Engineer: A loop tryptophan, with hydrophobic and charged neighbors, marks this site on our target, an ABC transporter ATPase from Persicobacter.

Target: MYVPFNELPASARLWIYSLDRVLSEEEQTNLQQEAVTFLNQWQAHGKDLHASMRLEEGRFLIIAVDESSAGATGCSIDSSVGFVRQVAENYKTDPFNRTTVYFQGITEGFPMNALKSKIASGEIHAESPMFNTVVQSKEDFENNWILPAKDSWLSRFFN

Starting 65-residue minibinder: QPSEPEREKLIEELEILRAMRRWLEQKRRRLMRQKNVNEGQLEQLMEKLEEVDWEIRQIEKKIGQ

Predicted complex (target, then binder):
Amino acid sequence: MYVPFNELPASARLWIYSLDRVLSEEEQTNLQQEAVTFLNQWQAHGKDLHASMRLEEGRFLIIAVDESSAGATGCSIDSSVGFVRQVAENYKTDPFNRTTVYFQGITEGFPMNALKSKIASGEIHAESPMFNTVVQSKEDFENNWILPAKDSWLSRFFN
Amino acid sequence: QPSEPEREKLIEELEILRAMRRWLEQKRRRLMRQKNVNEGQLEQLMEKLEEVDWEIRQIEKKIGQ
Repeated sequence: MYVPFNELPASARLWIYSLDRVLSEEEQTNLQQEAVTFLNQWQAHGKDLHASMRLEEGRFLIIAVDESSAGATGCSIDSSVGFVRQVAENYKTDPFNRTTVYFQGITEGFPMNALKSKIASGEIHAESPMFNTVVQSKEDFENNWILPAKDSWLSRFFN
Repeated sequence: QPSEPEREKLIEELEILRAMRRWLEQKRRRLMRQKNVNEGQLEQLMEKLEEVDWEIRQIEKKIGQ
């Protein structure tokens, strides 16, 4: 069952799917409507699963779940992945690209070798604002979605 | 066995996932050292670590580890 994102508890669990392109405004509107429809029908163990979505920067599809409403399980995760596969087909995008790194203000994503080159040249640096796709909860997202690269899992690449 | 370009891509993905894993593990260890451990937050960290570990194992299998 869809609920507004701000109504979810701080402990709500997140999954983030990074699309390999930025969607047009029309595509974003359509995806939002499709996601709400999916979430209104989403159940775990025969119970309505309280869930929400966000679409950040026109490319980061975030699914948020209140685990206390029905418990998130392998079955719940499989259902959300099924929806995301439909998104991939409908919008001709790869939402399962987990290892490309994105920075605020830069549309291009960087796989590791490209990222290392950008760091060596100083184009990406310790203070570069990175989208932190490993946030675990709504609270973590609200506090840690955009981090200086030095304060993220990229920190080991700066010295 | 994967081709040379495929193998390079898999090694790059593995490097990123291992960096993510290390950072999440450090976060888990810091949380475990708190006087009043938030068990819900710890469980979510462990679930995320399991997801990352599963992905690492899939890539290691493709490379022939």

Analyst: All structures and binding effects here are computed, not measured. Swapped residues belong to the binder, and the partners they touch belong to the target.

Engineer: What does Glu15Lys + Leu45Glu + Glu51Asp do?

Analyst: Glu15 and Glu51 form salt bridges with Lys116 and Arg13, while Leu45 rests against Gln136. Predicted binding is greatly reduced, with no reliable pose. Lysine facing Lys116 may contribute repulsion.

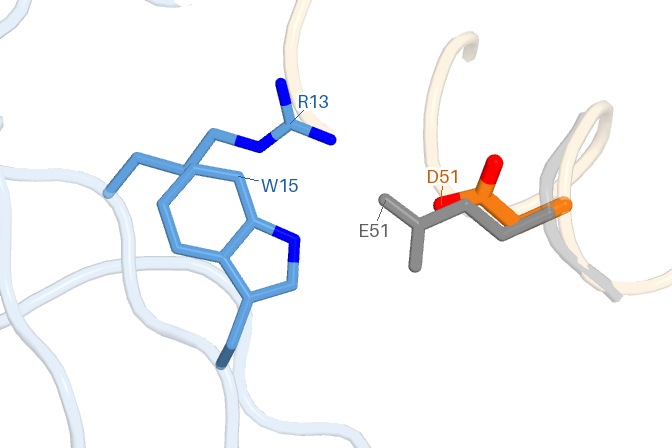
Glu51Asp overlaid on the earlier pose, with the old side chain gray, the new orange, and target Arg13 and Trp15 blue. These views use one predicted model apiece and draw its polar contacts as dashes; a bond that most other predictions lack is treated as absent in the text.

Engineer: And Met20Val alone?

Analyst: Met20 lies against Val134 and the loop tryptophan, Trp153. The variant is predicted to bind worse. Its placement is uncertain, but valine may be too short for this patch, and it suits helices less well.

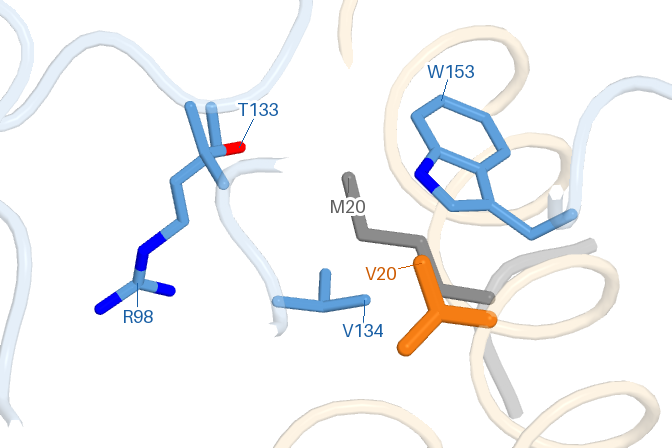
Met20Val beside target Val134 and Trp153.

Engineer: How about Ile11Asn + Glu55Asp?

Analyst: Ile11 has no stable partner; Glu55 lies along Arg98 and pairs with its charge. The modelled interaction gets much stronger, making this the working design. Asp55 keeps the salt bridge as the pose shifts, bringing binder Lys9 and Glu13 against Asn113. The shorter acid may seat the helices better, though neither swap is isolated.

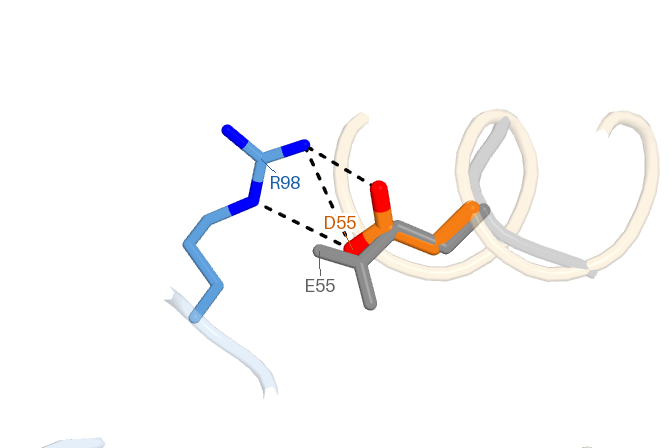
Glu55Asp and target Arg98, with the old binder overlaid on the new pose.

Engineer: What about Ile16Trp + Met20Tyr + Arg22Glu?

Analyst: Ile16 nestles among Met112, Leu115, Trp153 and Phe157, Met20 meets Val134 and Trp153, and Arg22 sits near the like-charged Arg156. The calculation strongly disfavors this variant and cannot place it confidently. Two bulky rings probably crowd the hydrophobic patch.

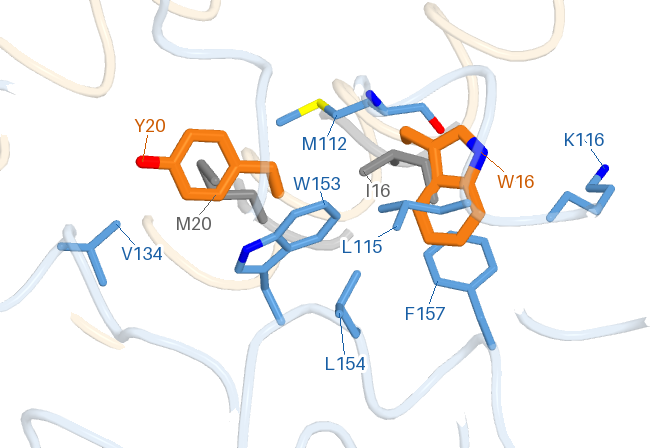
Ile16Trp + Met20Tyr among target Met112, Val134, Trp153 and Phe157.

Engineer: Lys48His + Trp54Gln + Asp55Phe?

Analyst: Lys48 grazes Gln136, Trp54 grazes Arg98, and Asp55 pairs with that arginine. Predicted binding is reduced. His48 hydrogen-bonds to Arg98, binder Glu51 takes over the salt bridge, and Phe55 meets Thr99. Binder Met20 loses Val134, however, so the rearrangement may cost packing elsewhere.

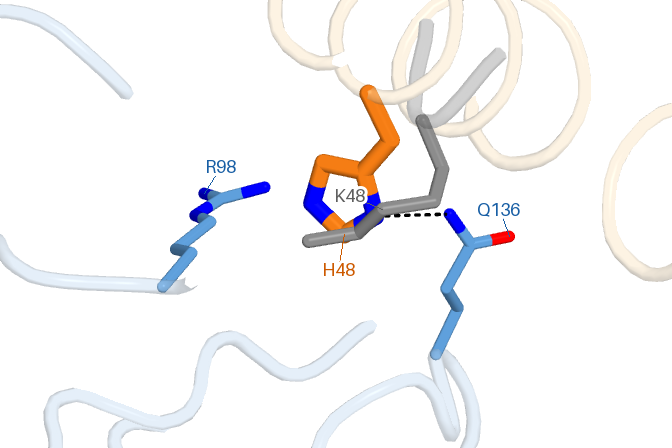
Lys48His with target Arg98 and Gln136.

Engineer: How does Ile16Asp + Lys27Ile + Gln44Ser fare?

Analyst: Ile16 occupies the hydrophobic patch, Lys27 pairs with Asp140, and Gln44 touches Arg13 and hydrogen-bonds with Gln136. The modelled interaction gets far weaker, and no dependable pose emerges. Burying an acid is a likely penalty, perhaps compounded by lost polar contacts.

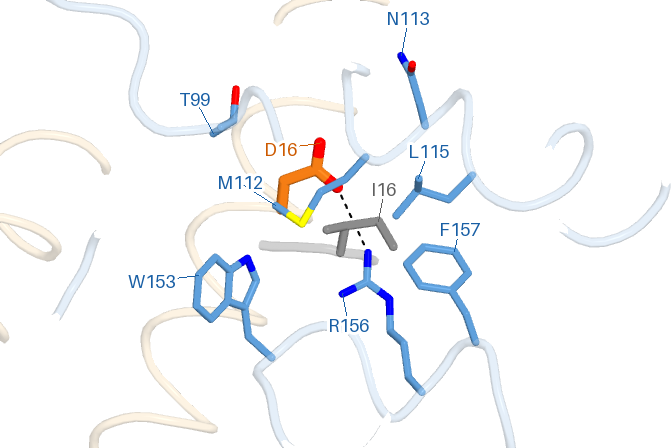
Ile16Asp amid target Met112, Leu115, Trp153 and Phe157.

Engineer: And Asp55Gln by itself?

Analyst: Asp55 bridges to Arg98, and with this swap the design is predicted to bind much worse. Gln55 only brushes Arg98 and Thr99, apparently giving up the charge pair without useful packing in return.

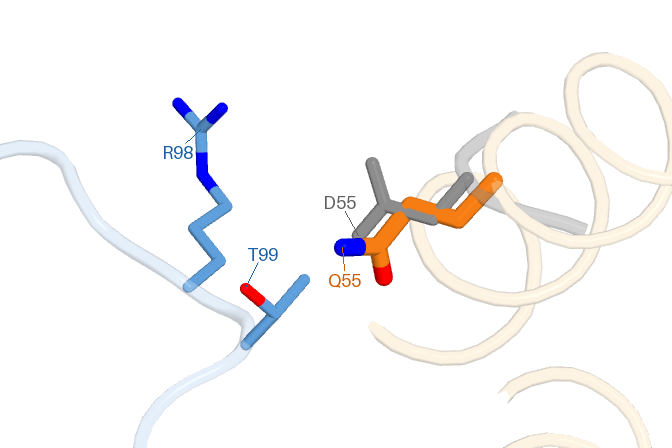
Asp55Gln near target Arg98 and Thr99.

Engineer: What happens with Met20Leu?

Analyst: Met20 covers Val134 and Trp153. Predicted binding is improved, and Leu20 joins the working design. It keeps both partners, while binder Gln44 gains Trp15 and a hydrogen bond to Arg13. Leucine reaches farther than valine and is less flexible than methionine, which may explain the fit.

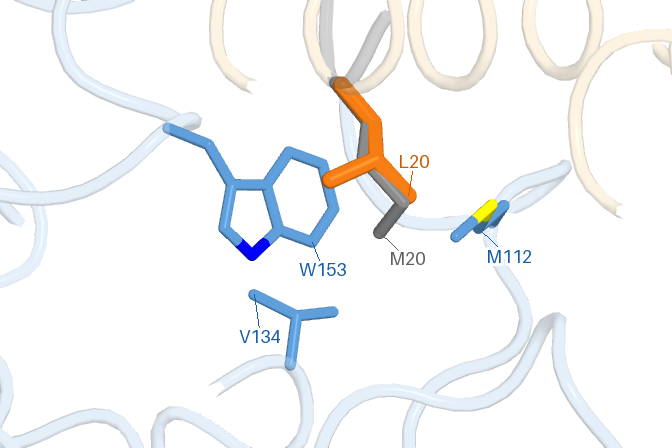
Met20Leu with target Met112, Val134 and Trp153.

Engineer: Glu13Asn + Ala19Met?

Analyst: Glu13 touches Met112 and Asn113; Ala19 touches Arg156 and Phe157. The pair is disfavored by the calculation. Asn13 hydrogen-bonds to Asn113 and Met19 reaches Leu154, but binder Glu12 and Glu15 lose packing against Lys116. The larger residue at 19 may nudge the helix away.

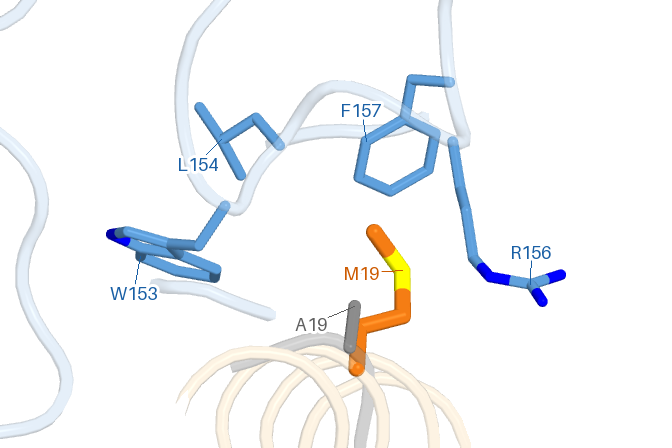
Ala19Met beside target Leu154, Arg156 and Phe157.

Engineer: What of Lys27Glu + Asn38Ile + Gln44Asn?

Analyst: Lys27 pairs with Asp140, Asn38 skims Ser11, and Gln44 hydrogen-bonds with Arg13, Leu14 and Gln136. Predicted binding is sharply reduced, leaving the pose unresolved. An acid facing Asp140 is one plausible cause.

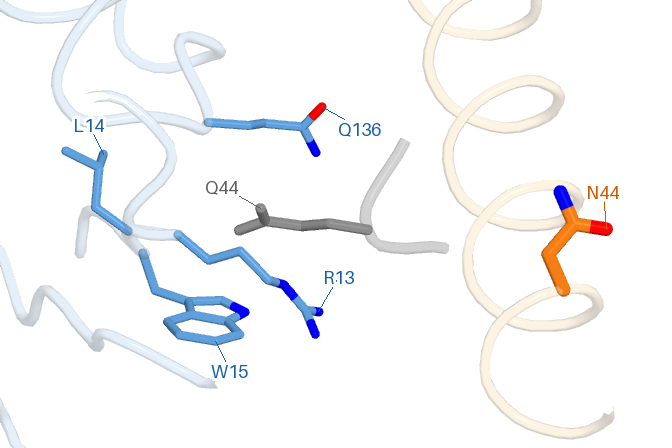
Gln44Asn overlaid on the earlier pose, near target Arg13, Trp15 and Gln136.

Engineer: And Glu15Tyr + Trp23Lys + Lys27His?

Analyst: Glu15 and Lys27 bridge to Lys116 and Asp140, while Trp23 lies over Val134 and Trp153. This variant is predicted to bind far worse, without a trustworthy placement. Removing both charge pairs and an aromatic contact probably costs too much.

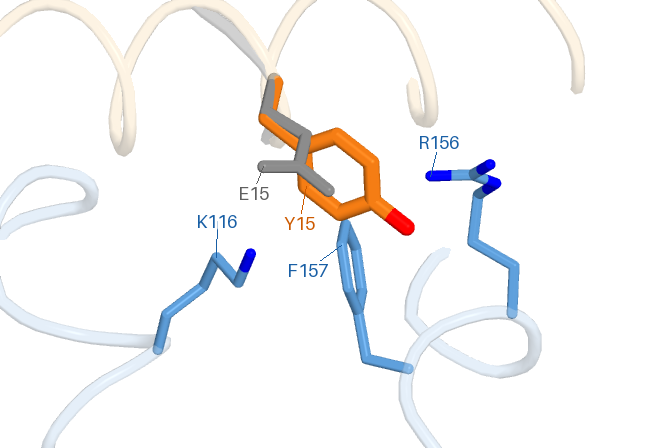
Glu15Tyr overlaid on the earlier pose, near target Lys116, Arg156 and Phe157.

Engineer: How about Ile16Met + Arg22Ala + Gln41His?

Analyst: Ile16 sits in the hydrophobic patch, Arg22 is near Arg156, and Gln41 lightly touches Ser11, Arg13 and Ser137. The modelled interaction gets stronger, so all three enter the working design. Met16 adds contact with Lys116, Ala22 removes a like charge, and His41 hydrogen-bonds to Ser11's backbone. Any of these could contribute.

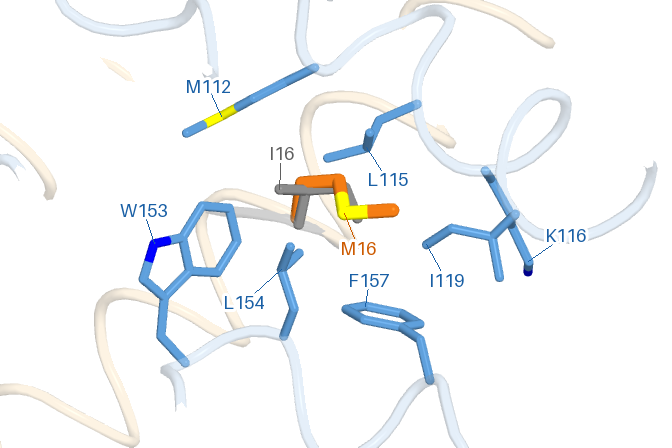
Ile16Met among target Met112, Leu115, Lys116, Trp153 and Phe157.

Engineer: Lys48Ile alone?

Analyst: Lys48 scarcely reaches Gln136. Predicted binding is essentially unchanged, so lysine stays. Ile48 meets Val134, but binder His41 loses Ser11, possibly an even trade.

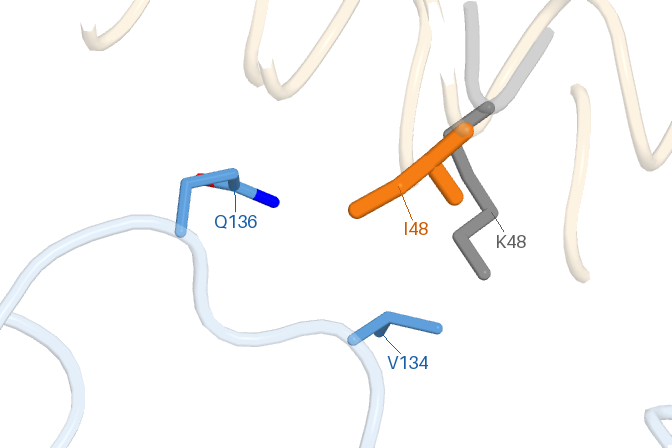
Lys48Ile with target Val134 and Gln136.

Engineer: What does Met16Ile + Ala19Ser + Ala22Tyr do?

Analyst: Met16 fills the patch, Ala19 contacts Arg156 and Phe157, and Ala22 grazes Arg156. The calculation has no clear preference, and the working design stands. Ile16 packs similarly, Ser19 hydrogen-bonds to Trp153's backbone, and Tyr22 finds no lasting partner. Methionine thus seems dispensable at 16.

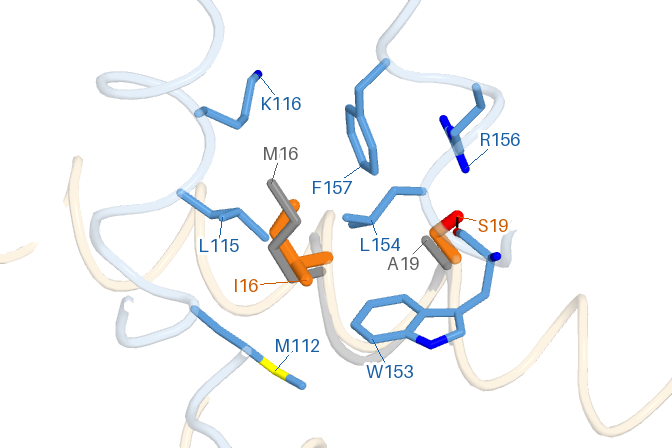
Met16Ile + Ala19Ser near target Met112, Trp153 and Phe157.

Engineer: And Ala19Asp + Leu20Phe + Gln44Asp?

Analyst: Ala19 abuts Arg156 and Phe157, Leu20 touches Trp153, and Gln44 links Arg13, Leu14, Trp15 and Gln136. The modelled interaction gets weaker. Asp19 and Asp44 nevertheless bridge to Arg156 and Arg13, and Phe20 adds Met112 and Val134. Those contacts do not explain the decline, though stripping water from two acids may be costly.

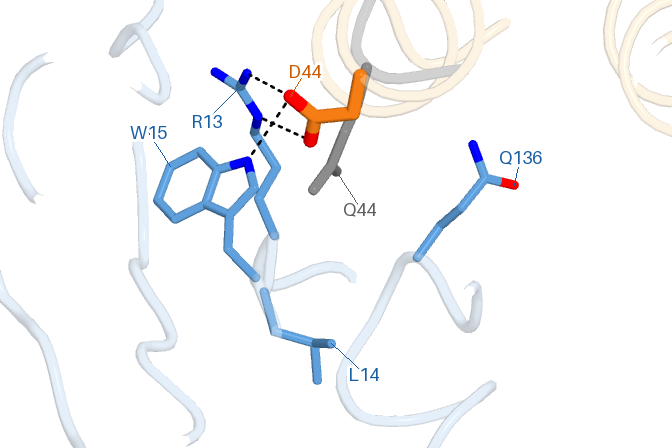
Gln44Asp beside target Arg13, Trp15 and Gln136.

Engineer: Lys9Ala + Asp55Met?

Analyst: Lys9 leans on Asn113, and Asp55 pairs with Arg98. Predicted binding is about the same, and neither swap is kept. Ala9 still touches Asn113. Met55 lies against Arg98 while binder Glu51 supplies the salt bridge, which together may compensate for the missing aspartate.

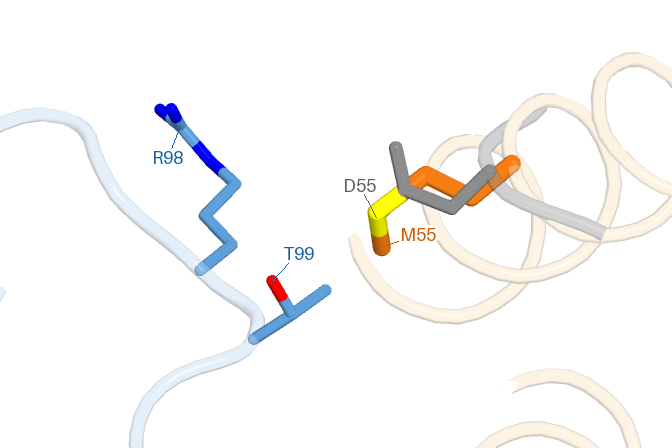
Asp55Met with target Arg98 and Thr99.

Engineer: How does Glu12Asp + Gln44Thr fare?

Analyst: Glu12 contacts Asn113 and Lys116; Gln44 holds its network around Arg13 and Gln136. The variant is predicted to bind about equally well and is not adopted. Asp12 keeps both partners, and Thr44 retains an Arg13 hydrogen bond. New bonds from binder His41 to Gln136 and binder Glu47 to Trp15 may offset those lost.

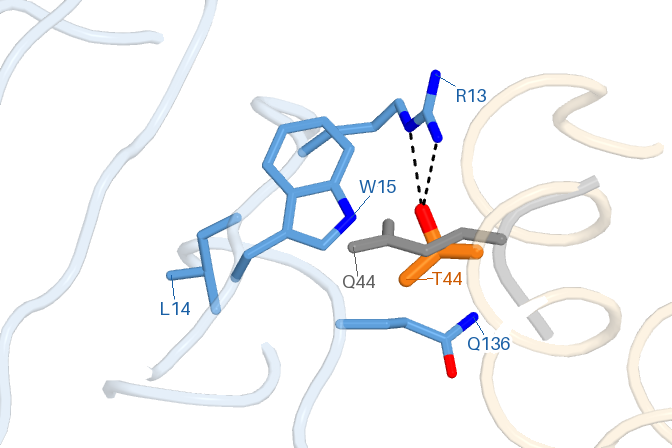
Gln44Thr near target Arg13, Trp15 and Gln136.

Engineer: What about Glu43Asn + Gln44Phe + Asp55Gln?

Analyst: Glu43 and Asp55 bridge to Arg13 and Arg98, and Gln44 bonds with Arg13, Leu14 and Gln136. The calculation disfavors the combination. Asn43 loses steady contact, Phe44 packs without hydrogen bonds, and Gln55 hardly meets Arg98. These polar losses probably outweigh binder Glu51's new bridge to Arg98.

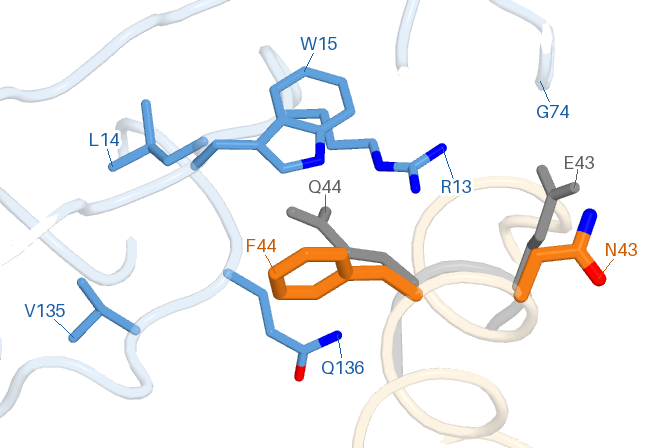
Glu43Asn + Gln44Phe with target Arg13, Trp15 and Gln136.

Engineer: And Glu15Asp + Lys27Thr + Gln44Thr?

Analyst: Glu15 pairs with Lys116, Lys27 pairs with Asp140, and Gln44 spans Arg13 and Gln136. The modelled interaction holds roughly steady, so the working design remains. Asp15 preserves its salt bridge and Thr44 bonds to Arg13. Thr27 merely brushes Gln136, suggesting the Asp140 bridge is not essential.

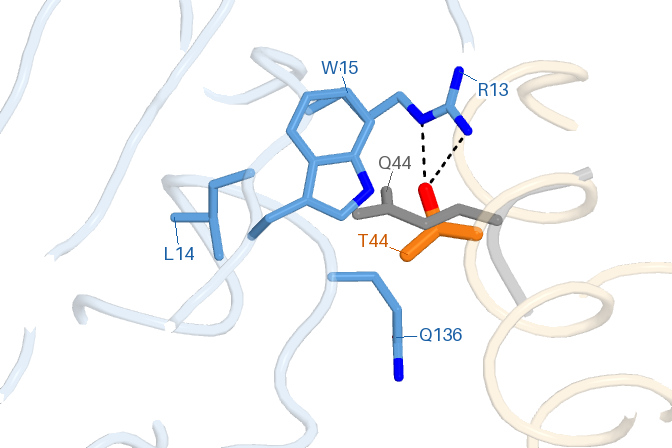
Gln44Thr beside target Arg13, Leu14, Trp15 and Gln136.

Engineer: Which design comes out best overall?

Analyst: The one carrying Ile11Asn + Ile16Met + Met20Leu + Arg22Ala + Gln41His + Glu55Asp, which has a confidently modelled interface and is predicted to bind far better than the start.

Its sequence: QPSEPEREKLNEELEMLRALRAWLEQKRRRLMRQKNVNEGHLEQLMEKLEEVDWDIRQIEKKIGQ

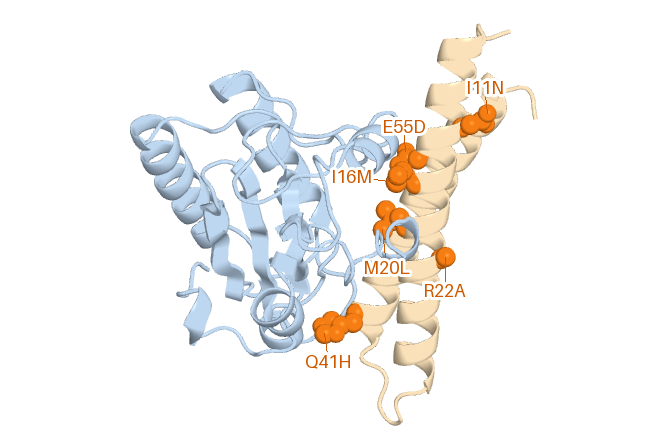
The final complex, with the target pale blue, the binder pale orange, and side chains changed from the start as orange spheres.

Engineer: So what does this target want from a binder?

Analyst: On the binder's first helix, the predictions favor a hydrophobic face against target Trp153 and its neighbors: methionine or isoleucine at 16, leucine at 20, and probably tryptophan at 23 and a small residue at 19. An acid of either length at 15 complements target Lys116.

On the second helix, they favor glutamine or threonine at 44, hydrogen-bonding to target Arg13, and aspartate at 55 against target Arg98. Methionine appears tolerable there when binder Glu51 supplies the charge.

They disfavor valine at 20 and glutamine at 55. Less certainly, since those swaps come in combinations, they argue against large rings at 16 and 20, a buried acid at 16, and like charges facing target Lys116 or Asp140.